# Designing a minibinder for ribonuclease VapC

How does a small helical protein grip a surface that water already solvates well? This site on the bacterial ribonuclease VapC mixes acidic side chains with loops containing glycine and proline. A binder must cover the nonpolar patches without stranding charges or backbone polar groups.

Target sequence: MKHLLDTHVAVWWLTDDRRLTRAHARVLERAERSGTPVGLSAISLWEIAKLVERRRIELDQTIDESLAELEAHPGFAVLPLSARIAVESTRLGARFPSDPVDQIIAATARCHALTLLTVDERIIESGAVAVG

Starting binder, 93 residues: NKRRRNKKALKIFYRIFTFLGNFLRANGSDFSEFSKQFRKLRKLFLKRFGDDEELERIKELLDEIDAEPKNKDIEEIIKLLEELLEAIKELIQ

Modelled complex:
Amino acid sequence: MKHLLDTHVAVWWLTDDRRLTRAHARVLERAERSGTPVGLSAISLWEIAKLVERRRIELDQTIDESLAELEAHPGFAVLPLSARIAVESTRLGARFPSDPVDQIIAATARCHALTLLTVDERIIESGAVAVG
Amino acid sequence: NKRRRNKKALKIFYRIFTFLGNFLRANGSDFSEFSKQFRKLRKLFLKRFGDDEELERIKELLDEIDAEPKNKDIEEIIKLLEELLEAIKELIQ
Repeated sequence: MKHLLDTHVAVWWLTDDRRLTRAHARVLERAERSGTPVGLSAISLWEIAKLVERRRIELDQTIDESLAELEAHPGFAVLPLSARIAVESTRLGARFPSDPVDQIIAATARCHALTLLTVDERIIESGAVAVG
Repeated sequence: NKRRRNKKALKIFYRIFTFLGNFLRANGSDFSEFSKQFRKLRKLFLKRFGDDEELERIKELLDEIDAEPKNKDIEEIIKLLEELLEAIKELIQ
């Protein structure tokens, strides 16, 4: 396992959304062909549920059904929050964005030594986590 | 549109079963983990598409793979997965 997805990249890949960059698509296709799962923070499951609740994304089935499929998807390894990740999320530096979800995702990537797939320029420019 | 939604959902499952085949080829000794994952994914597929008569061949292949993991070697399961993928691909295109 070499990569962690931010929530939007994961949603774009799962829904075949055109917003997924060609560079990220190639990384994900290589992992798929090798039978290597990609990481997803458990906080991203919560974030997806909130986006659906707030009508920011639409699903073709219930959120319960969609998250059950995601947790069963063998291409994803869902990584839980831990005490180590919680502490690390407070140590990302002053330039890292204040969003708690982004902080937990970046700390998860650090603690597991994973490259984060994101398009968020603030995360990329922070230098706090390896980005792809 | 229900037909467009079905094709998108079928593409998701096509990728899932492609991943399982690649996992099995790379980790052939871990047959019990494959069987556990496959059974769960079969249930999710049937829940999503269970009443659709166009999917009868796919449902038969899912049942055959689920029923035979103890009685077949890895090459036989890979053959059935390839048949499953081809059947799904015909409906996506």

Every structure and binding outcome here comes from computation, not experiment. Substitutions are always in the binder, and each design builds on the best design so far.

## Design 1: p.Ile16Met and p.Ala26Asn

In helix 1, Ile16 rests against target His73 and Pro74, while Ala26 grazes target Ser34. The pair improves predicted binding and is carried forward.

Met16 additionally reaches target Glu69, and Asn26 hydrogen-bonds to the target backbone at Arg33 and Ser34. Longer reach, new hydrogen bonds or both could explain the gain.

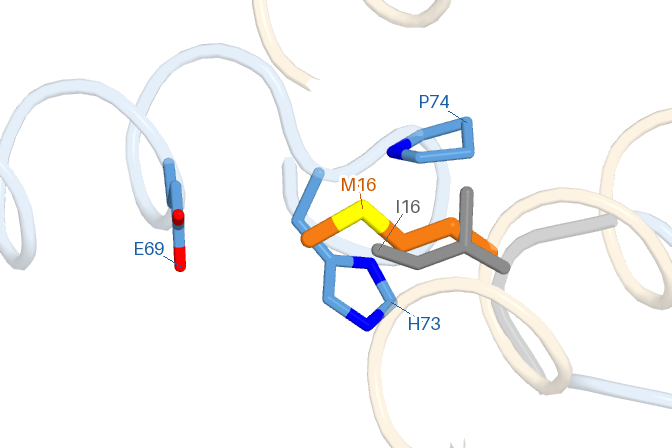
p.Ile16Met beside target Glu69, His73 and Pro74, with the old side chain gray, the new one orange and target residues blue. These views use one predicted model apiece and draw its polar contacts as dashes; a bond that most other predictions lack is treated as absent in the text.

## Design 2: p.Asn22His, p.Phe23Met and p.Leu44Phe

Asn22 hydrogen-bonds to the backbone of target Glu32, Phe23 brushes target Gly35, and Leu44 in helix 2 meets target Glu69. In the model, this binder performs like the best design so far and is set aside.

His22 keeps contact but loses the hydrogen bond. Phe44 spreads onto target Ala68 and Ala72, and binder Lys47 gains a salt bridge to target Glu65. Gains and losses may cancel.

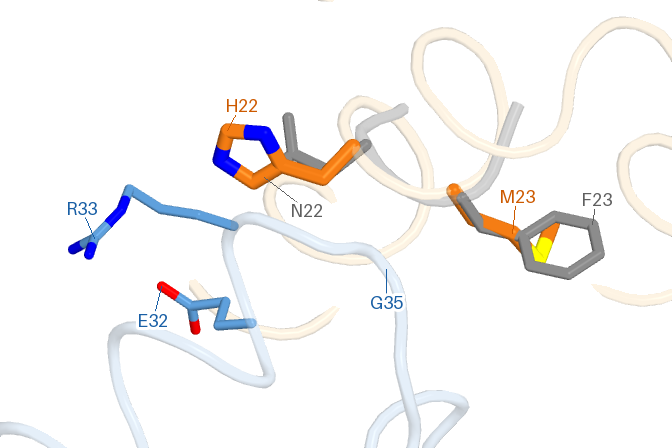
p.Asn22His and p.Phe23Met beside target Glu32, Arg33 and Gly35.

## Design 3: p.Arg15Leu, p.Asn27Asp and p.Leu44Met

Arg15 in helix 1 lies against target Trp13, hydrogen-bonds to its backbone and forms a salt bridge with target Asp16. Loop residue Asn27 skims target Gly35, and Leu44 meets target Glu69. These substitutions are predicted to reduce affinity sharply and are dropped.

No reliable bound arrangement emerges. Leucine cannot make arginine's polar interactions, though the other substitutions may contribute.

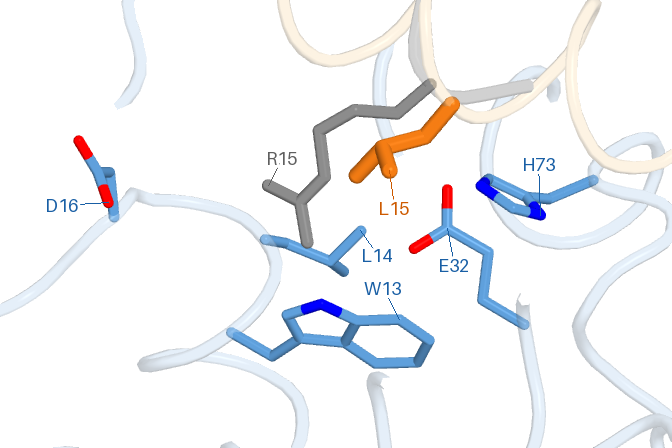
p.Arg15Leu with target Trp13, Leu14 and Asp16.

## Design 4: p.Arg15Ser, p.Asn27Trp and p.Leu41Phe

Arg15 engages target Trp13 and Asp16, Asn27 skims target Gly35, and Leu41 in helix 2 touches target Pro74. The combination greatly weakens predicted binding and is discarded.

Again the binder cannot be placed confidently. The shared loss of Arg15 is suggestive, but both designs also replace Asn27.

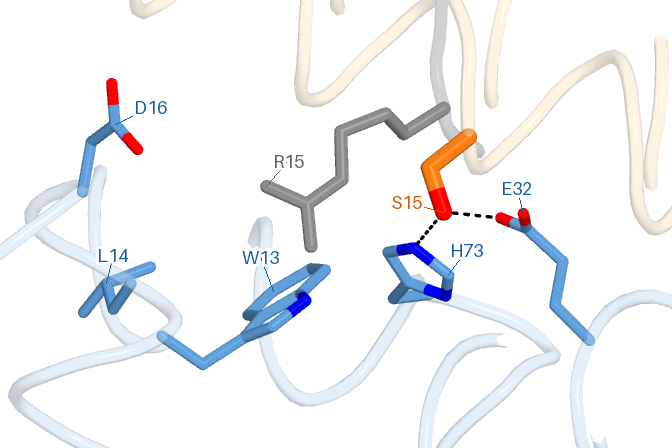
p.Arg15Ser with target Trp13, Leu14 and Asp16.

## Design 5: p.Ile12Leu

Ile12 in helix 1 lightly touches target Leu14. The binder bearing leucine outperforms the best design so far in the computation and replaces it.

Leu12 adds faint contacts with target Glu69 and His73. These explain little, and leucine's greater preference for helices may contribute.

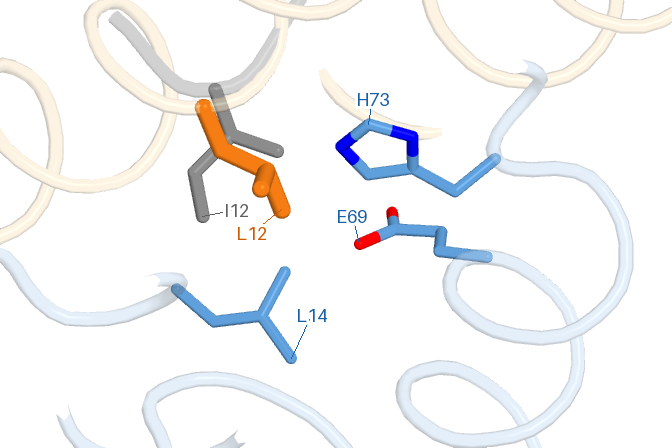
p.Ile12Leu beside target Leu14, Glu69 and His73.

## Design 6: p.Arg5Tyr

Arg5, in the N-terminal loop, rests on target Asp60. Tyrosine is predicted to preserve affinity and is not adopted.

Tyr5 finds no lasting partner, while binder Lys11 gains a salt bridge to target Asp16, perhaps compensating.

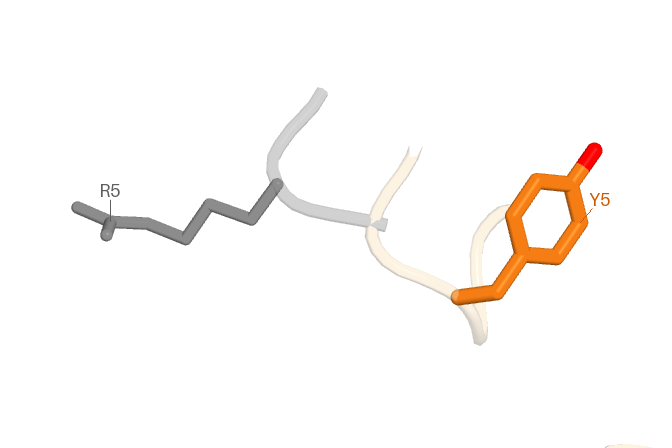
p.Arg5Tyr, with the old binder overlaid on the new pose and no target residue close enough to draw.

## Design 7: p.Phe19Ile

Phe19 in helix 1 spans target Glu32, Gly35, Thr36, Pro37, Pro74 and Gly75. Isoleucine severely weakens predicted binding, so phenylalanine stays.

The model finds no convincing placement. A flat ring probably covers these glycine and proline surfaces better than a branched side chain can.

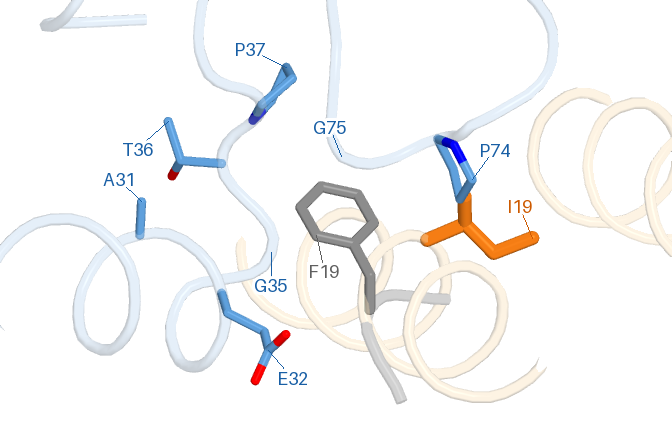
p.Phe19Ile overlaid on the earlier pose, near target Gly35, Pro37, Pro74 and Gly75.

## Design 8: p.Phe23Ala, p.Asn26Tyr and p.Lys43Glu

Phe23 brushes target Gly35, Asn26 hydrogen-bonds to the target backbone at Arg33 and Ser34, and Lys43 in helix 2 has no steady partner. This binder is predicted to outperform the best design so far, and all three substitutions are kept.

Ala23 settles against target Gly35, whose backbone now hydrogen-bonds with binder Asn27. Tyr26 gives up asparagine's hydrogen bonds, and Glu43 makes no lasting contact. Less bulk at position 23 may allow a closer fit, but no substitution is tested alone.

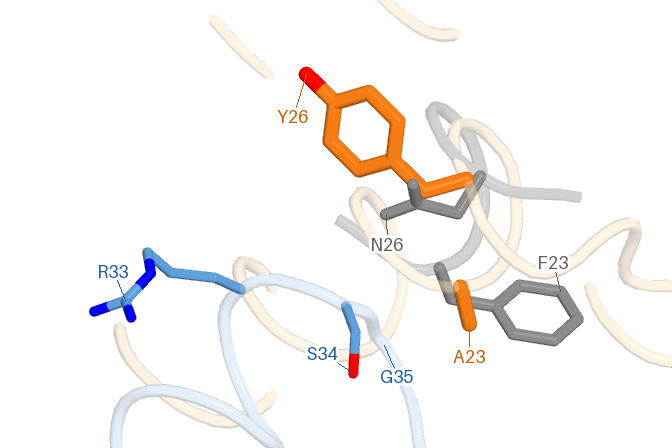
p.Asn26Tyr and p.Phe23Ala beside target Arg33, Ser34 and Gly35.

## Design 9: p.Lys8Arg and p.Glu76Ala

Neither Lys8 in helix 1 nor Glu76 in helix 4 consistently touches the target. The pair is expected to preserve affinity and is not retained.

Arg8 hydrogen-bonds to the backbone of target Thr15, possibly just replacing a bond to water.

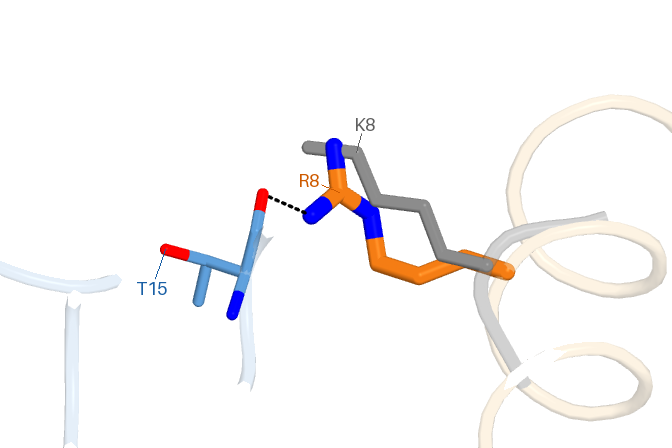
p.Lys8Arg beside target Thr15.

## Design 10: p.Arg4Ala

Loop residue Arg4 has no stable target contact. Alanine has no appreciable effect on predicted binding, and arginine stays.

Ala4 also lacks a partner, suggesting that this position lies outside the interface.

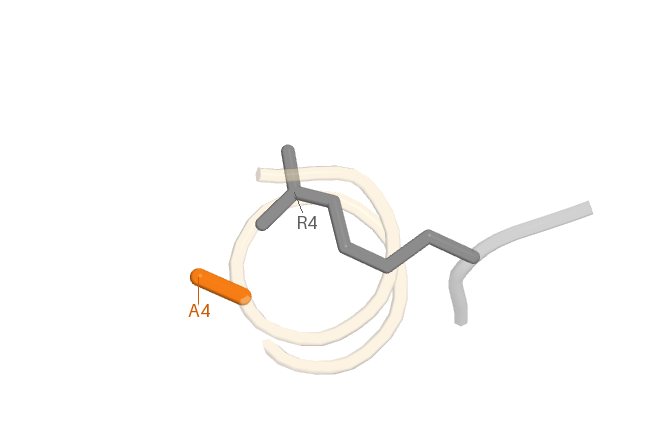
p.Arg4Ala, with the old binder overlaid on the new pose and no target residue within drawing range.

## Design 11: p.Lys8Arg

Lys8, which lacks a steady partner, now changes alone. The modelled binder performs like the best design so far and is set aside.

This time Arg8 makes no lasting contact, so its earlier hydrogen bond seems marginal.

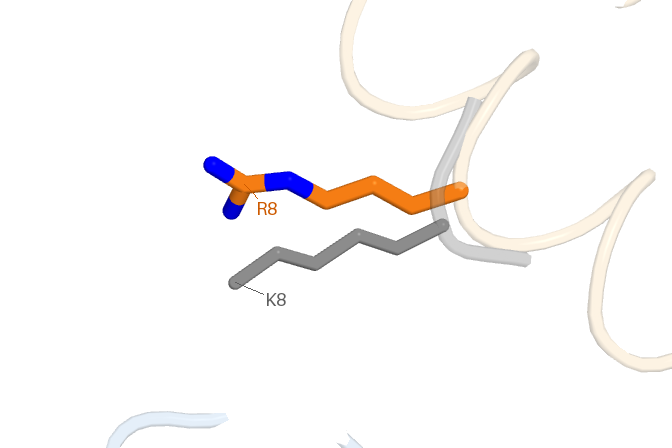
p.Lys8Arg, with no target residue near enough to show.

## Design 12: p.Arg5Ala and p.Lys8Arg

In the best design so far, neither Arg5 nor Lys8 holds a steady target contact. The pair is predicted to preserve affinity and is not carried forward.

Ala5 grazes target Asp60 and Arg8 grazes target Thr15, probably too lightly to matter.

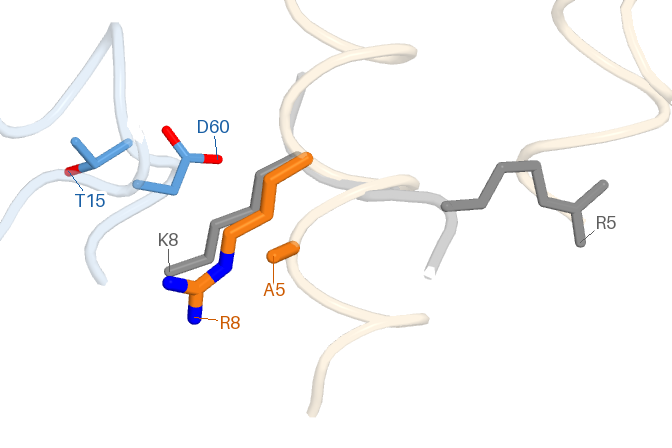
p.Arg5Ala and p.Lys8Arg near target Thr15 and Asp60, with the old binder overlaid on the new pose.

## Design 13: p.Phe13Tyr, p.Phe19Ile and p.Glu64Gln

Phe13 in helix 1 leans on target Glu69, and Phe19 now covers target Trp13, Ala31, Glu32, Gly35, Pro74 and Gly75. Glu64 in helix 3 has no steady partner. The set greatly weakens computed binding and is dropped.

No dependable complex emerges. Since p.Phe19Ile does the same alone, it is the likeliest cause.

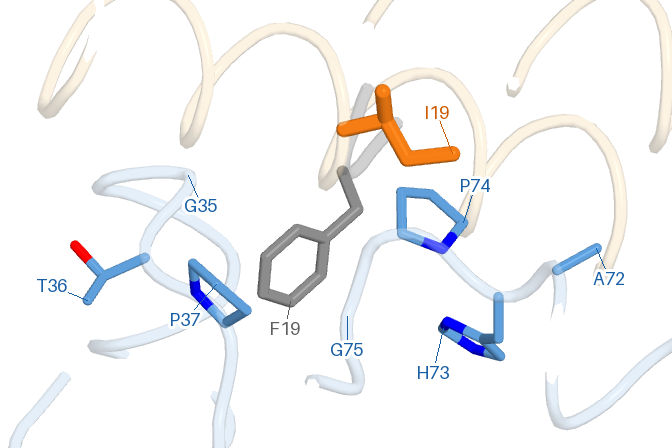
p.Phe19Ile overlaid on the earlier pose, near target Gly35, Pro37, His73 and Pro74.

## Design 14: p.Phe13Leu, p.Phe19Tyr and p.Arg48Phe

Phe13 meets target Glu69, Phe19 spans the target loops at Gly35 and Pro74, and Arg48 in helix 2 forms salt bridges with target Asp60 and Glu69. This binder is predicted to fall far below the best design so far and is discarded.

Tyr19 hydrogen-bonds to the target backbone at Gly35 and Thr36, but Leu13 and binder Lys47 lose contact, and Phe48 merely touches target Glu69. Losing Arg48's salt bridges plausibly hurts, although binder Lys8 picks up target Asp60. The individual effects cannot be separated.

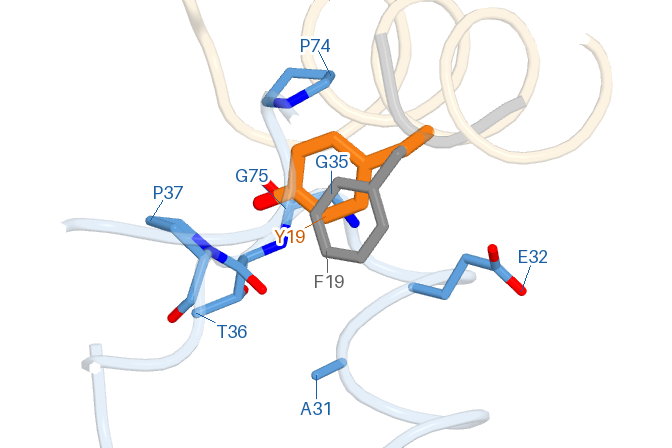
p.Phe19Tyr beside target Gly35, Thr36, Pro37 and Pro74.

## Design 15: p.Asn27His

Asn27 sits against target Gly35 and hydrogen-bonds to its backbone. Histidine is predicted to preserve affinity and is not adopted.

His27 bonds instead to the backbone of target Ser34, and binder Tyr26 settles against that serine. One hydrogen bond apparently replaces another.

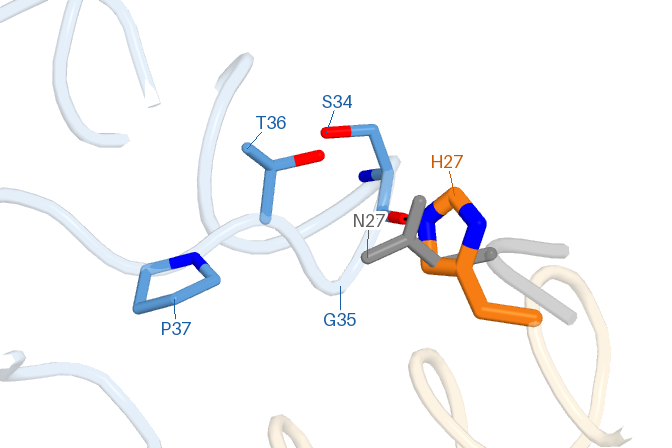
p.Asn27His beside target Ser34, Gly35, Thr36 and Pro37.

## Design 16: p.Phe19Leu

Phe19 bridges target Trp13 and the loops at Gly35 and Pro74. Leucine drastically weakens modelled binding and is rejected.

The binder has no trustworthy placement. Leucine is nonpolar and favors helices, so the missing property is probably the ring's shape.

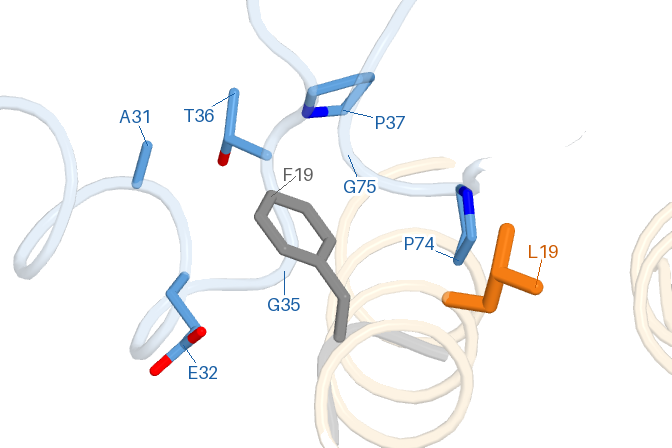
p.Phe19Leu overlaid on the earlier pose, near target Glu32, Gly35, Pro74 and Gly75.

## Design 17: p.Leu12Met, p.Phe19Val and p.Leu20Val

In helix 1, Leu12 skims target Leu14, Glu69 and His73, Phe19 bridges target Trp13 and both loops, and Leu20 rests on target Pro74. This binder underperforms the best design so far in the prediction and is not kept.

Met12 presses on target Glu69 while binder Phe13 loses it, and Val20 retains target Pro74. Val19 still touches both loops but loses target Trp13 and Ala31, so reduced coverage may explain the decline. New contacts, including a salt bridge from binder Lys11 to target Asp16, may make it milder than with isoleucine or leucine.

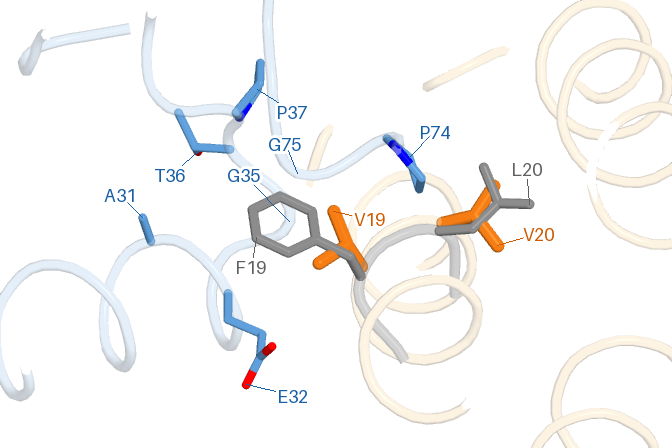
p.Phe19Val and p.Leu20Val beside target Glu32, Gly35, Pro74 and Gly75.

## The best design overall

Design 8 carries p.Ile12Leu, p.Ile16Met, p.Phe23Ala, p.Ala26Tyr and p.Lys43Glu relative to the start. It is predicted to bind far better than the starting binder, with a confidently modelled interface.

Final sequence: NKRRRNKKALKLFYRMFTFLGNALRYNGSDFSEFSKQFRKLRELFLKRFGDDEELERIKELLDEIDAEPKNKDIEEIIKLLEELLEAIKELIQ

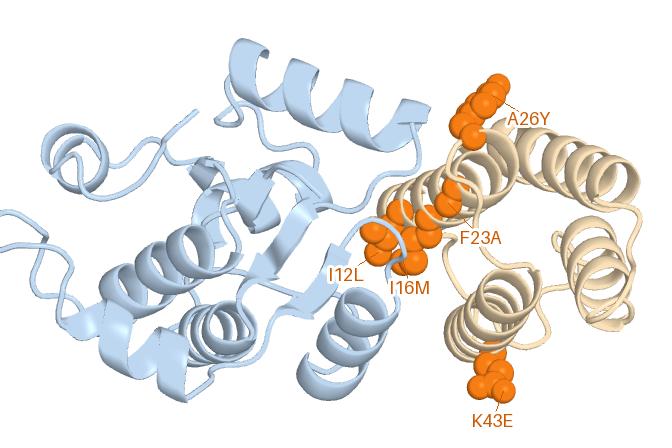
The final complex, with the target pale blue, the binder pale orange and side chains that differ from the start as orange spheres.

## What this target wants from a binder

The predictions most clearly favor phenylalanine at binder position 19, spanning the target loops at Gly35 and Pro74. Around it, nonpolar binder residues Met16, Leu20 and Leu41 cover target Pro74, while binder Phe13 and Leu44 meet target Glu69. Leucine is favored over isoleucine at position 12. A small residue at 23 and a hydrogen-bonding one at 27 appear to suit the target backbone near Gly35.

The favored designs also answer the acidic patches with positive charge, pairing binder Arg15 with target Asp16, and binder Arg48 with target Asp60 and Glu69. Neither arginine is tested alone, but every design that removes one is predicted to bind far worse. The substitutions tried at positions 4, 5 and 8 offer little. Above all, the predictions argue against trading the ring at position 19 for a branched aliphatic side chain.